# Reading a nanobody interface with a GCN5-related N-acetyltransferase

The target is a GCN5-related N-acetyltransferase from Nitrososphaerota. The site addressed by the binder, a nanobody, is built mostly from helices and loops and combines a hydrophobic patch with charged and polar side chains.

Target sequence: MKIKQISFLDKDFSNIRDIRKIVFADEMGIPEHELFDKFDQESDHFIFVEQNNVIGSVRIRQVEDCIKLERMAIYEEFRWKNFGYDAISQIINYYKNKSFTKIILDSIYDIRNFYKKCGFVEVGKIFDRVNLPHIRMELSF

Starting nanobody: QLQLVESGGGLVQAGGSMRLSCAASRNIIYYSMGWHRQAPGKQRELVAKINNDDTDYADSVKGRFTISRDNTKNTVYLQMNSLKVEDTAVYYCAAVFILIDFGYWGQGTQVTVSS

Predicted structure:
């Protein structure tokens, strides 16, 4: 599996729109108006590609001297195969020599151990977002 | 941490039926739930999965096995009918969060189908 960077203006960004609609809206029930925001235009975007299939995506947004991992999703048929861990490992390697101090993210609390396996640590208190408990996590470069 | 505990396994004659249960320690509404099995000397294989209302089955069990879930009881079931000797395996419950490839496994329950 390989990560591929695409821009918001590329025709291939439609792959990310499809992933977000299917996973966040159809599967998870998140309202469609919450799937996209103004930060999409200024963020780095990656698709995950396995044997010429687009299987997932992630957004990476600069916040001060950090990058923030957001909108991580993998299609159902490609879960159970460790592709999520592989994708995060490649993202960490891509950014670790680019003068950022940390990767940060807001994990749904129930999946925080996935990010711990990737080397992230919990920071602060549990908070509510989109009616789900979340926790901030970070990995220092 | 989501804990999964399987029950209902044991010995059954070929042609018989058995129902497995998987009790989760917390709410499973945002999990894709599944049953996997591992026969002696074979790799673990997916048997059945359920995501919201969508179910999927291995070809070898279609028409004989039914997966279902009760979110109010945080429990997933596998109804196994018309059992065959080749269904003999350790059956594992699994829960994968619907966004990413991360989840939890139960300890497994032995199912033995005698001829």
């Amino acid at each position: 599996m390989k990560i591929k960077q695409i821009s918001f203006l590329d025709k291939d960004f439609s792959n990310i729109r499809d992933i977000r609609k299917i996973v966040f809206a159809d599967e998870m029930g998140i309202p469609e108006h919450e799937l996209f925001d103004k930060f999409d235009q200024e963020s780095d975007h990656f698709i995950f590609v396995e044997q010429n299939n687009v299987i997932g995506s992630v957004r990476i947004r600069q916040v001060e001297d950090c990058i923030k991992l957001e909108r991580m999703a993998i299609y159902e048929e490609f879960r159970w195969k460790n592709f999520g861990y592989d994708a995060i490992s490649q993202i960490i390697n891509y950014y670790k020599n680019k003068s950022f101090t940390k990767i940060i993210l807001d994990s749904i609390y129930d999946i925080r151990n996935f990010y711990k396996k990737c080397g992230f640590v919990e920071v602060g208190k549990i908070f509510d977002r989109v009616n789900l408990p979340h926790i901030r996590m970070e990995l220092s470069f | 941490q989501l804990q999964l505990v399987e029950s209902g396994g044991g010995l059954v004659q070929a042609g018989g039926s058995m129902r497995l249960s998987c009790a989760a320690s917390r709410n499973i509404i945002y999990y894709s739930m599944g049953w996997h099995r591992q026969a002696p000397g074979k790799q673990r294989e997916l048997v059945a999965k359920i995501n919201n209302d969508d179910t999927d089955y291995a070809d070898s069990v279609k028409g004989r096995f039914t997966i279902s879930r009760d979110n109010t009881k945080n429990t997933v079931y596998l109804q196994m009918n018309s059992l065959k000797v080749e269904d003999t395996a350790v059956y594992y419950c699994a829960a994968v969060f619907i966004l990413i490839d991360f989840g939890y496994w139960g300890q497994g329950t032995q199912v033995t189908v005698s001829s």

Every structure and outcome here comes from computation, with nothing measured at the bench. Residues are numbered sequentially along each chain, without an antibody numbering scheme.

In the starting model, the binder's third complementarity-determining region (CDR3) supplies most of the interface. Its Phe97, Ile98, Leu99, Ile100 and Phe102 cover a patch that includes target Phe24, Met28, Met72, Ile108, Ile111 and Phe114. Binder Arg26 in CDR1 forms a salt bridge with target Asp110, as does binder Lys49 in CDR2 with target Glu76. Each step is compared with the parent sequence, meaning the best design so far.

## 1. G34S, N51H and N52P

Together, G34S in CDR1 and N51H and N52P in CDR2 are predicted to be harmful, so the parent sequence stays. In the parent, binder Asn51 hydrogen-bonds to target Glu27 and rests against Glu76, while binder Asn52 bonds to the Glu27 backbone. Binder Gly34 has no consistent partner. The variant cannot be placed reliably. Losing the asparagine amides is a plausible cause, although proline could also distort the loop.

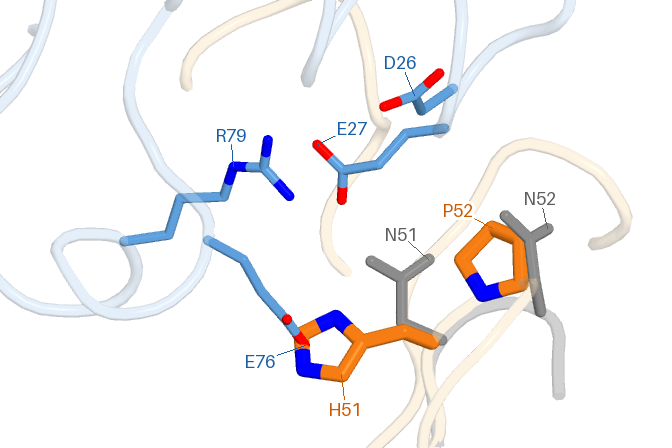
N51H and N52P are overlaid on the parent's pose near target Glu27 and Glu76, with old side chains gray, new ones orange and target residues blue. Only one of the repeated predictions is pictured each time, with dashes for its possible hydrogen bonds; the text counts only contacts that most of the models share.

## 2. S32T

The CDR1 replacement S32T is predicted to be harmless but brings no gain, and it is not kept. Binder Ser32 only grazes target Glu76 and Trp80, whereas threonine hydrogen-bonds to Glu76. A new hydrogen bond need not help, perhaps because both partners must give up bonds to water.

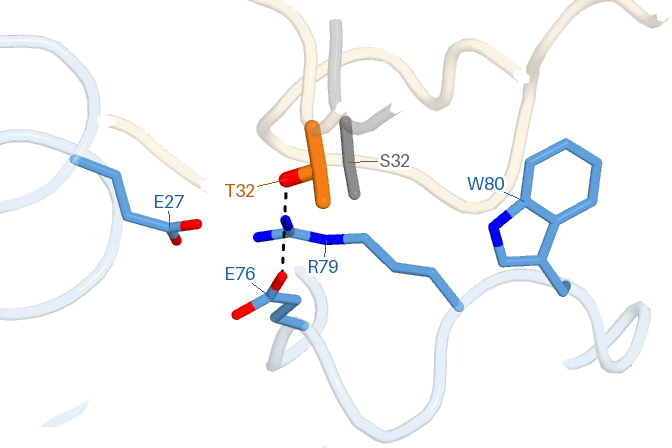
S32T is shown with target Glu27, Glu76, Arg79 and Trp80.

## 3. Y30F and L99S

With Y30F in CDR1 and L99S in CDR3, the modelled interface deteriorates, and both are dropped. Binder Tyr30 lies against target Met28 and Leu132. Binder Leu99 contacts target Phe24 and Met28, and its backbone hydrogen-bonds to that of target Ile74. No dependable pose emerges for the variant. Phenylalanine preserves the ring, whereas serine puts a small polar group in hydrophobic surroundings, making L99S the likelier, though unproven, cause.

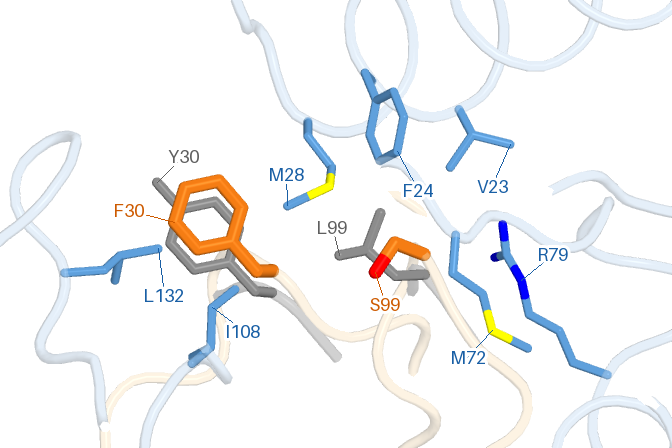
L99S and Y30F appear among target residues including Phe24, Met28 and Leu132.

## 4. D54R

D54R, in CDR2, is predicted to stabilize the complex and enters the parent sequence. Binder Asp54 has no persistent contact, but arginine forms a salt bridge with target Glu76. Exchanging a short negative side chain for a long positive one probably suits this acidic part of the site.

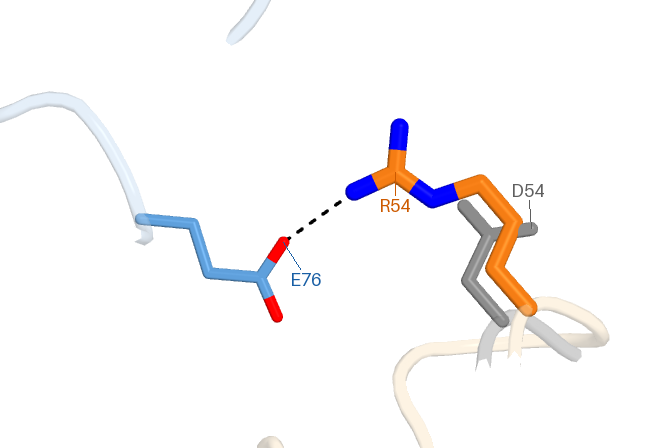
D54R is shown beside target Glu76.

## 5. Y31I and Y104A

The calculation strongly disfavors Y31I in CDR1 combined with Y104A in CDR3, and neither is retained. Binder Tyr31 only brushes target Asp110, while binder Tyr104 hydrogen-bonds to that residue's backbone. Alanine cannot supply a side-chain hydrogen bond, and either ring might support the binder's loops. Without a trustworthy pose or separate tests, these explanations remain open.

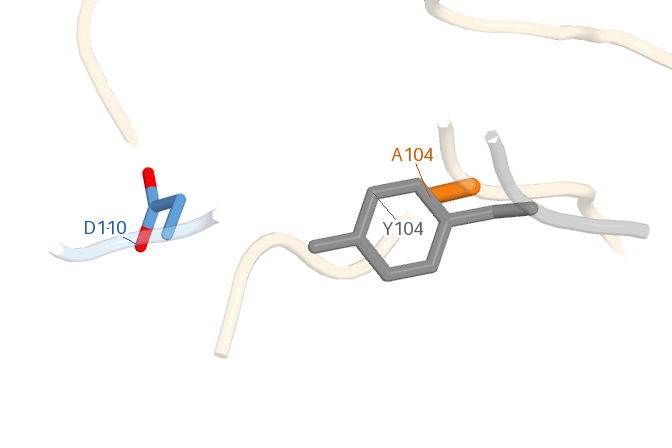
Y104A is shown with target Asp110.

## 6. Y30V, Y31R and N52Y

Combining Y30V and Y31R in CDR1 with N52Y in CDR2 is predicted to be very harmful, leaving the parent sequence unchanged. Of the replaced residues, only Tyr30 is closely engaged, against target Met28 and Leu132. Binder Tyr31 skims target Asp110, and binder Asn52 now only skims target Asp26 and Glu27. The variant's placement is uncertain. Valine may be too short to replace the ring, but the other replacements could matter as much.

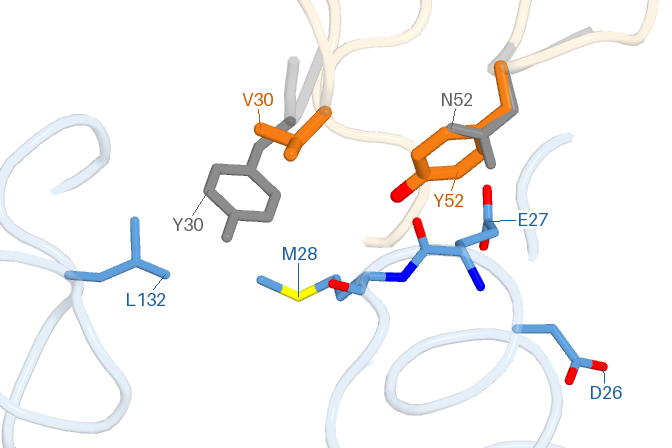
Y30V and N52Y are overlaid on the parent's pose with target Asp26, Glu27, Met28 and Leu132.

## 7. I98N

The modelled interface improves with I98N in CDR3, which is carried forward. Both isoleucine and asparagine rest against target Glu27 and Met28, although this position's backbone hydrogen bond to target Arg79 disappears. Nearby, binder Phe97 gains contact with target Asp110, and binder Leu99 trades target Met28 for Ala73. These shifts do not clearly explain the gain, though an amide may sit more comfortably beside the charged glutamate.

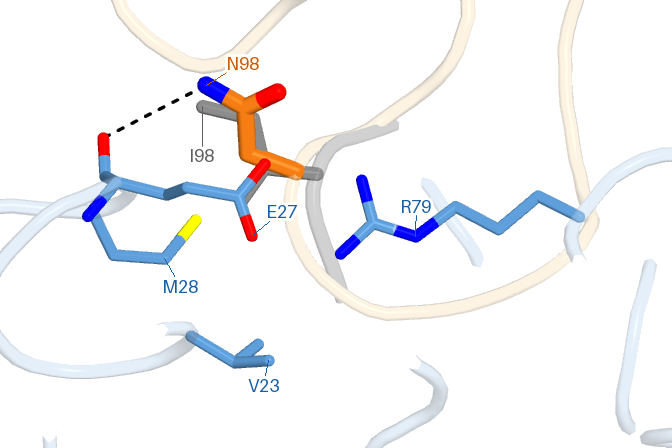
I98N is shown with target Val23, Glu27, Met28 and Arg79.

## 8. D53T and L99M

D53T in CDR2 and L99M in CDR3 are together predicted to destabilize the complex greatly, and the pair is discarded. Binder Asp53 has no regular target partner. Binder Leu99 sits against target Phe24 and Ala73 and maintains its backbone bond to target Ile74. The variant yields no reliable pose, so contacts cannot show whether the lost charge, the more flexible methionine or their combination is responsible.

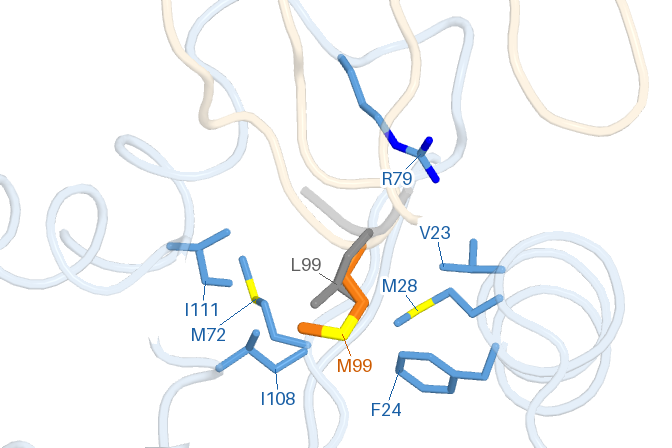
L99M appears among target residues including Val23, Phe24, Met28 and Ile108.

## 9. Y31W, N51L and L99M

Y31W, N51L and L99M, one in each CDR, are jointly predicted to be helpful, and all join the parent sequence. Binder Trp31 grazes target Asp110 as tyrosine did. Binder Leu51 gives up the hydrogen bond to target Glu27 and instead lies against Glu27 and Glu76. Binder Met99 retains target Phe24 and the Ile74 backbone bond, leaving Ala73 and reaching Val23 and Ile108.

Elsewhere, binder Lys49 gains packing against target Glu76, while binder Ser32 loses a hydrogen bond to it, and binder Phe97 leaves target Asp110. Methionine's reach may suit the hydrophobic patch, but no single replacement can take the credit. Its presence here suggests that the loss in step 8 reflects D53T or the surrounding sequence.

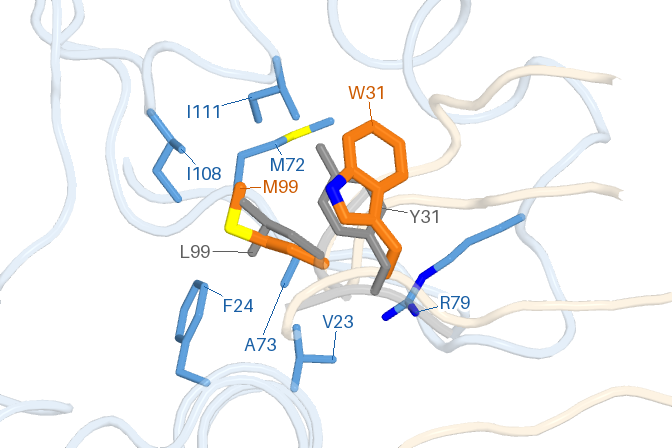
L99M and Y31W are shown with target residues including Val23, Phe24, Ala73 and Ile108.

## 10. A94Y, F102Q and G103L

With A94Y, F102Q and G103L, all in CDR3, the modelled interface deteriorates sharply, and the parent sequence stands. Binder Ala94 and Gly103 lightly touch target Trp80, while binder Phe102 nestles against target Ile111, Asn113 and Phe114. The variant has no convincing placement. Glutamine removes an aromatic surface from mostly hydrophobic neighbors, and the other replacements add bulk where room may be limited.

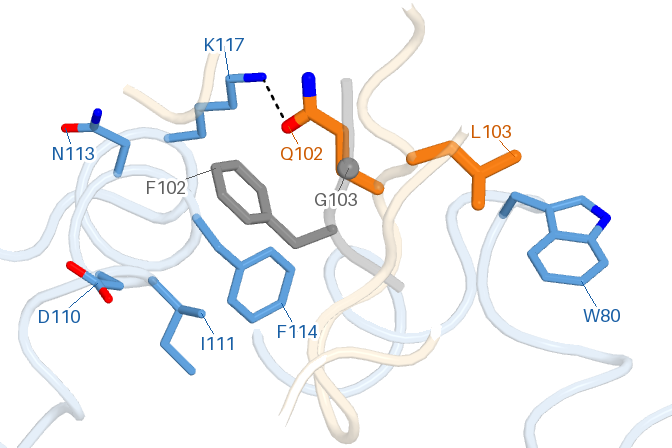
F102Q and G103L appear with target residues including Trp80, Ile111, Asn113 and Phe114.

## 11. G103L

On its own, G103L is strongly disfavored by the calculation and is not adopted. Leucine makes fuller contact with target Trp80 than glycine does, and binder Gln1, Arg26 and Trp31 also gain contacts. However, binder Met99 loses target Val23 and its backbone bond to Ile74, and binder Phe102 loses target Ile111. The local gain seems to unsettle the rest of CDR3, so G103L alone could account for step 10.

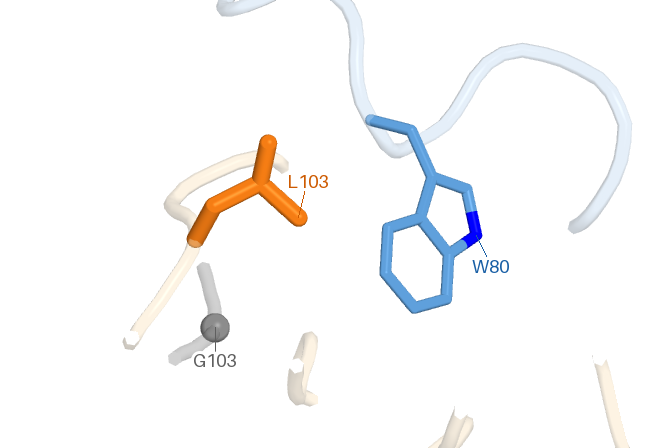
G103L is shown beside target Trp80.

## 12. G103S

G103S is predicted to be harmful, though less so than leucine, and glycine stays. Serine makes no lasting contact where glycine brushed target Trp80. Since even a small side chain carries a cost, the loop may need a backbone shape that glycine adopts most easily.

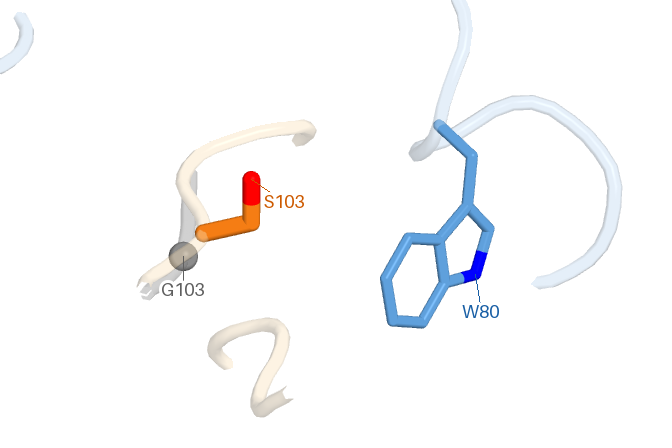
G103S is shown beside target Trp80.

## 13. S32T and D56T

The calculation favors S32T in CDR1 together with D56T in CDR2, and both enter the parent sequence. Binder position 32 goes from no consistent contact to a light touch on target Glu76 and Arg79. Binder position 56 has no steady partner before or after, while binder Met99 gains contact with target Met28. S32T was neutral in step 2, so the benefit may come from removing a negative charge, from the pairing or from the changed parent. The contacts do not settle this.

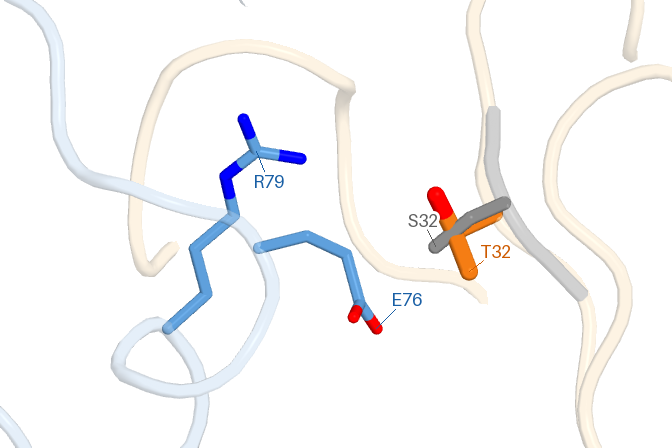
S32T is shown with target Glu76 and Arg79.

## 14. N98Y

The CDR3 replacement N98Y is predicted to destabilize the complex severely, so asparagine remains. Binder Asn98 rests on target Met28, but the tyrosine variant cannot be positioned with confidence. Both isoleucine and asparagine fit here, which suggests that the aromatic ring is too large.

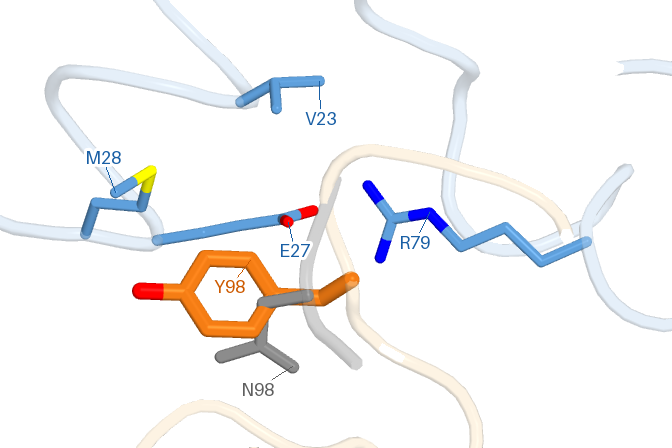
N98Y is shown with target Val23, Glu27, Met28 and Arg79.

## 15. I100L

I100L, in CDR3, is disfavored by the calculation and is set aside. Both isomers contact target Met72, Ile74, Ile111 and Phe114, so the partners alone do not explain the loss. Isoleucine branches closer to the backbone, which may fill this space better or steady the loop.

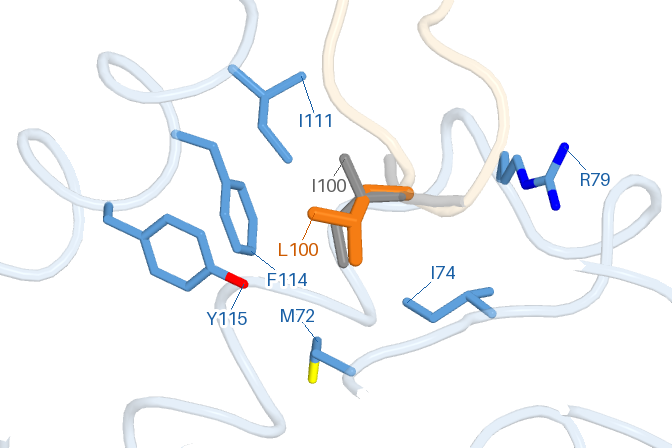
I100L appears among target residues including Met72, Ile74, Ile111 and Phe114.

## The resulting design and what the target favors

The best design comes from step 13 and carries Y31W, S32T, N51L, D54R, D56T, I98N and L99M. The calculation favors it greatly over the start, although confidence in its modelled interface is moderate.

Final nanobody: QLQLVESGGGLVQAGGSMRLSCAASRNIIYWTMGWHRQAPGKQRELVAKILNDRTTYADSVKGRFTISRDNTKNTVYLQMNSLKVEDTAVYYCAAVFNMIDFGYWGQGTQVTVSS

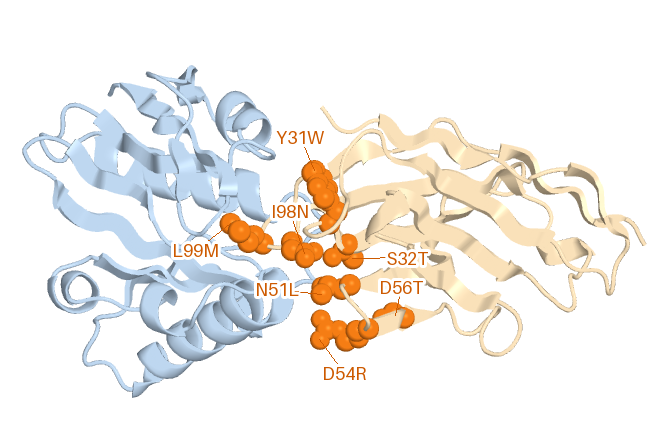
The whole final complex shows the target in pale blue and the binder in pale orange, with side chains that differ from the start as orange spheres.

The predictions favor a CDR3 that covers the hydrophobic patch with aromatic rings at binder positions 97 and 102, isoleucine at 100, and a hydrophobic residue such as methionine at 99, whose backbone pairs with target Ile74. Asparagine is the preferred residue of those tried at binder position 98, as is glycine at 103. Binder Asp101 bonds to the target backbone from Lys81 to Phe83, and binder Ala94, Val96 and Trp105 gather around target Trp80, although none of these is tested alone.

Around that core, the model retains binder Tyr30 against target Met28 and Leu132, with positive binder Arg26 and Lys49 facing target Asp110 and Glu76, respectively. Arginine is also favored at binder position 54, though its salt bridge is not among the final contacts. The predictions argue against a bulky ring at binder position 98, a side chain at 103 or leucine at 100 and, less certainly, against small or polar substitutes at 30, 99 and 102.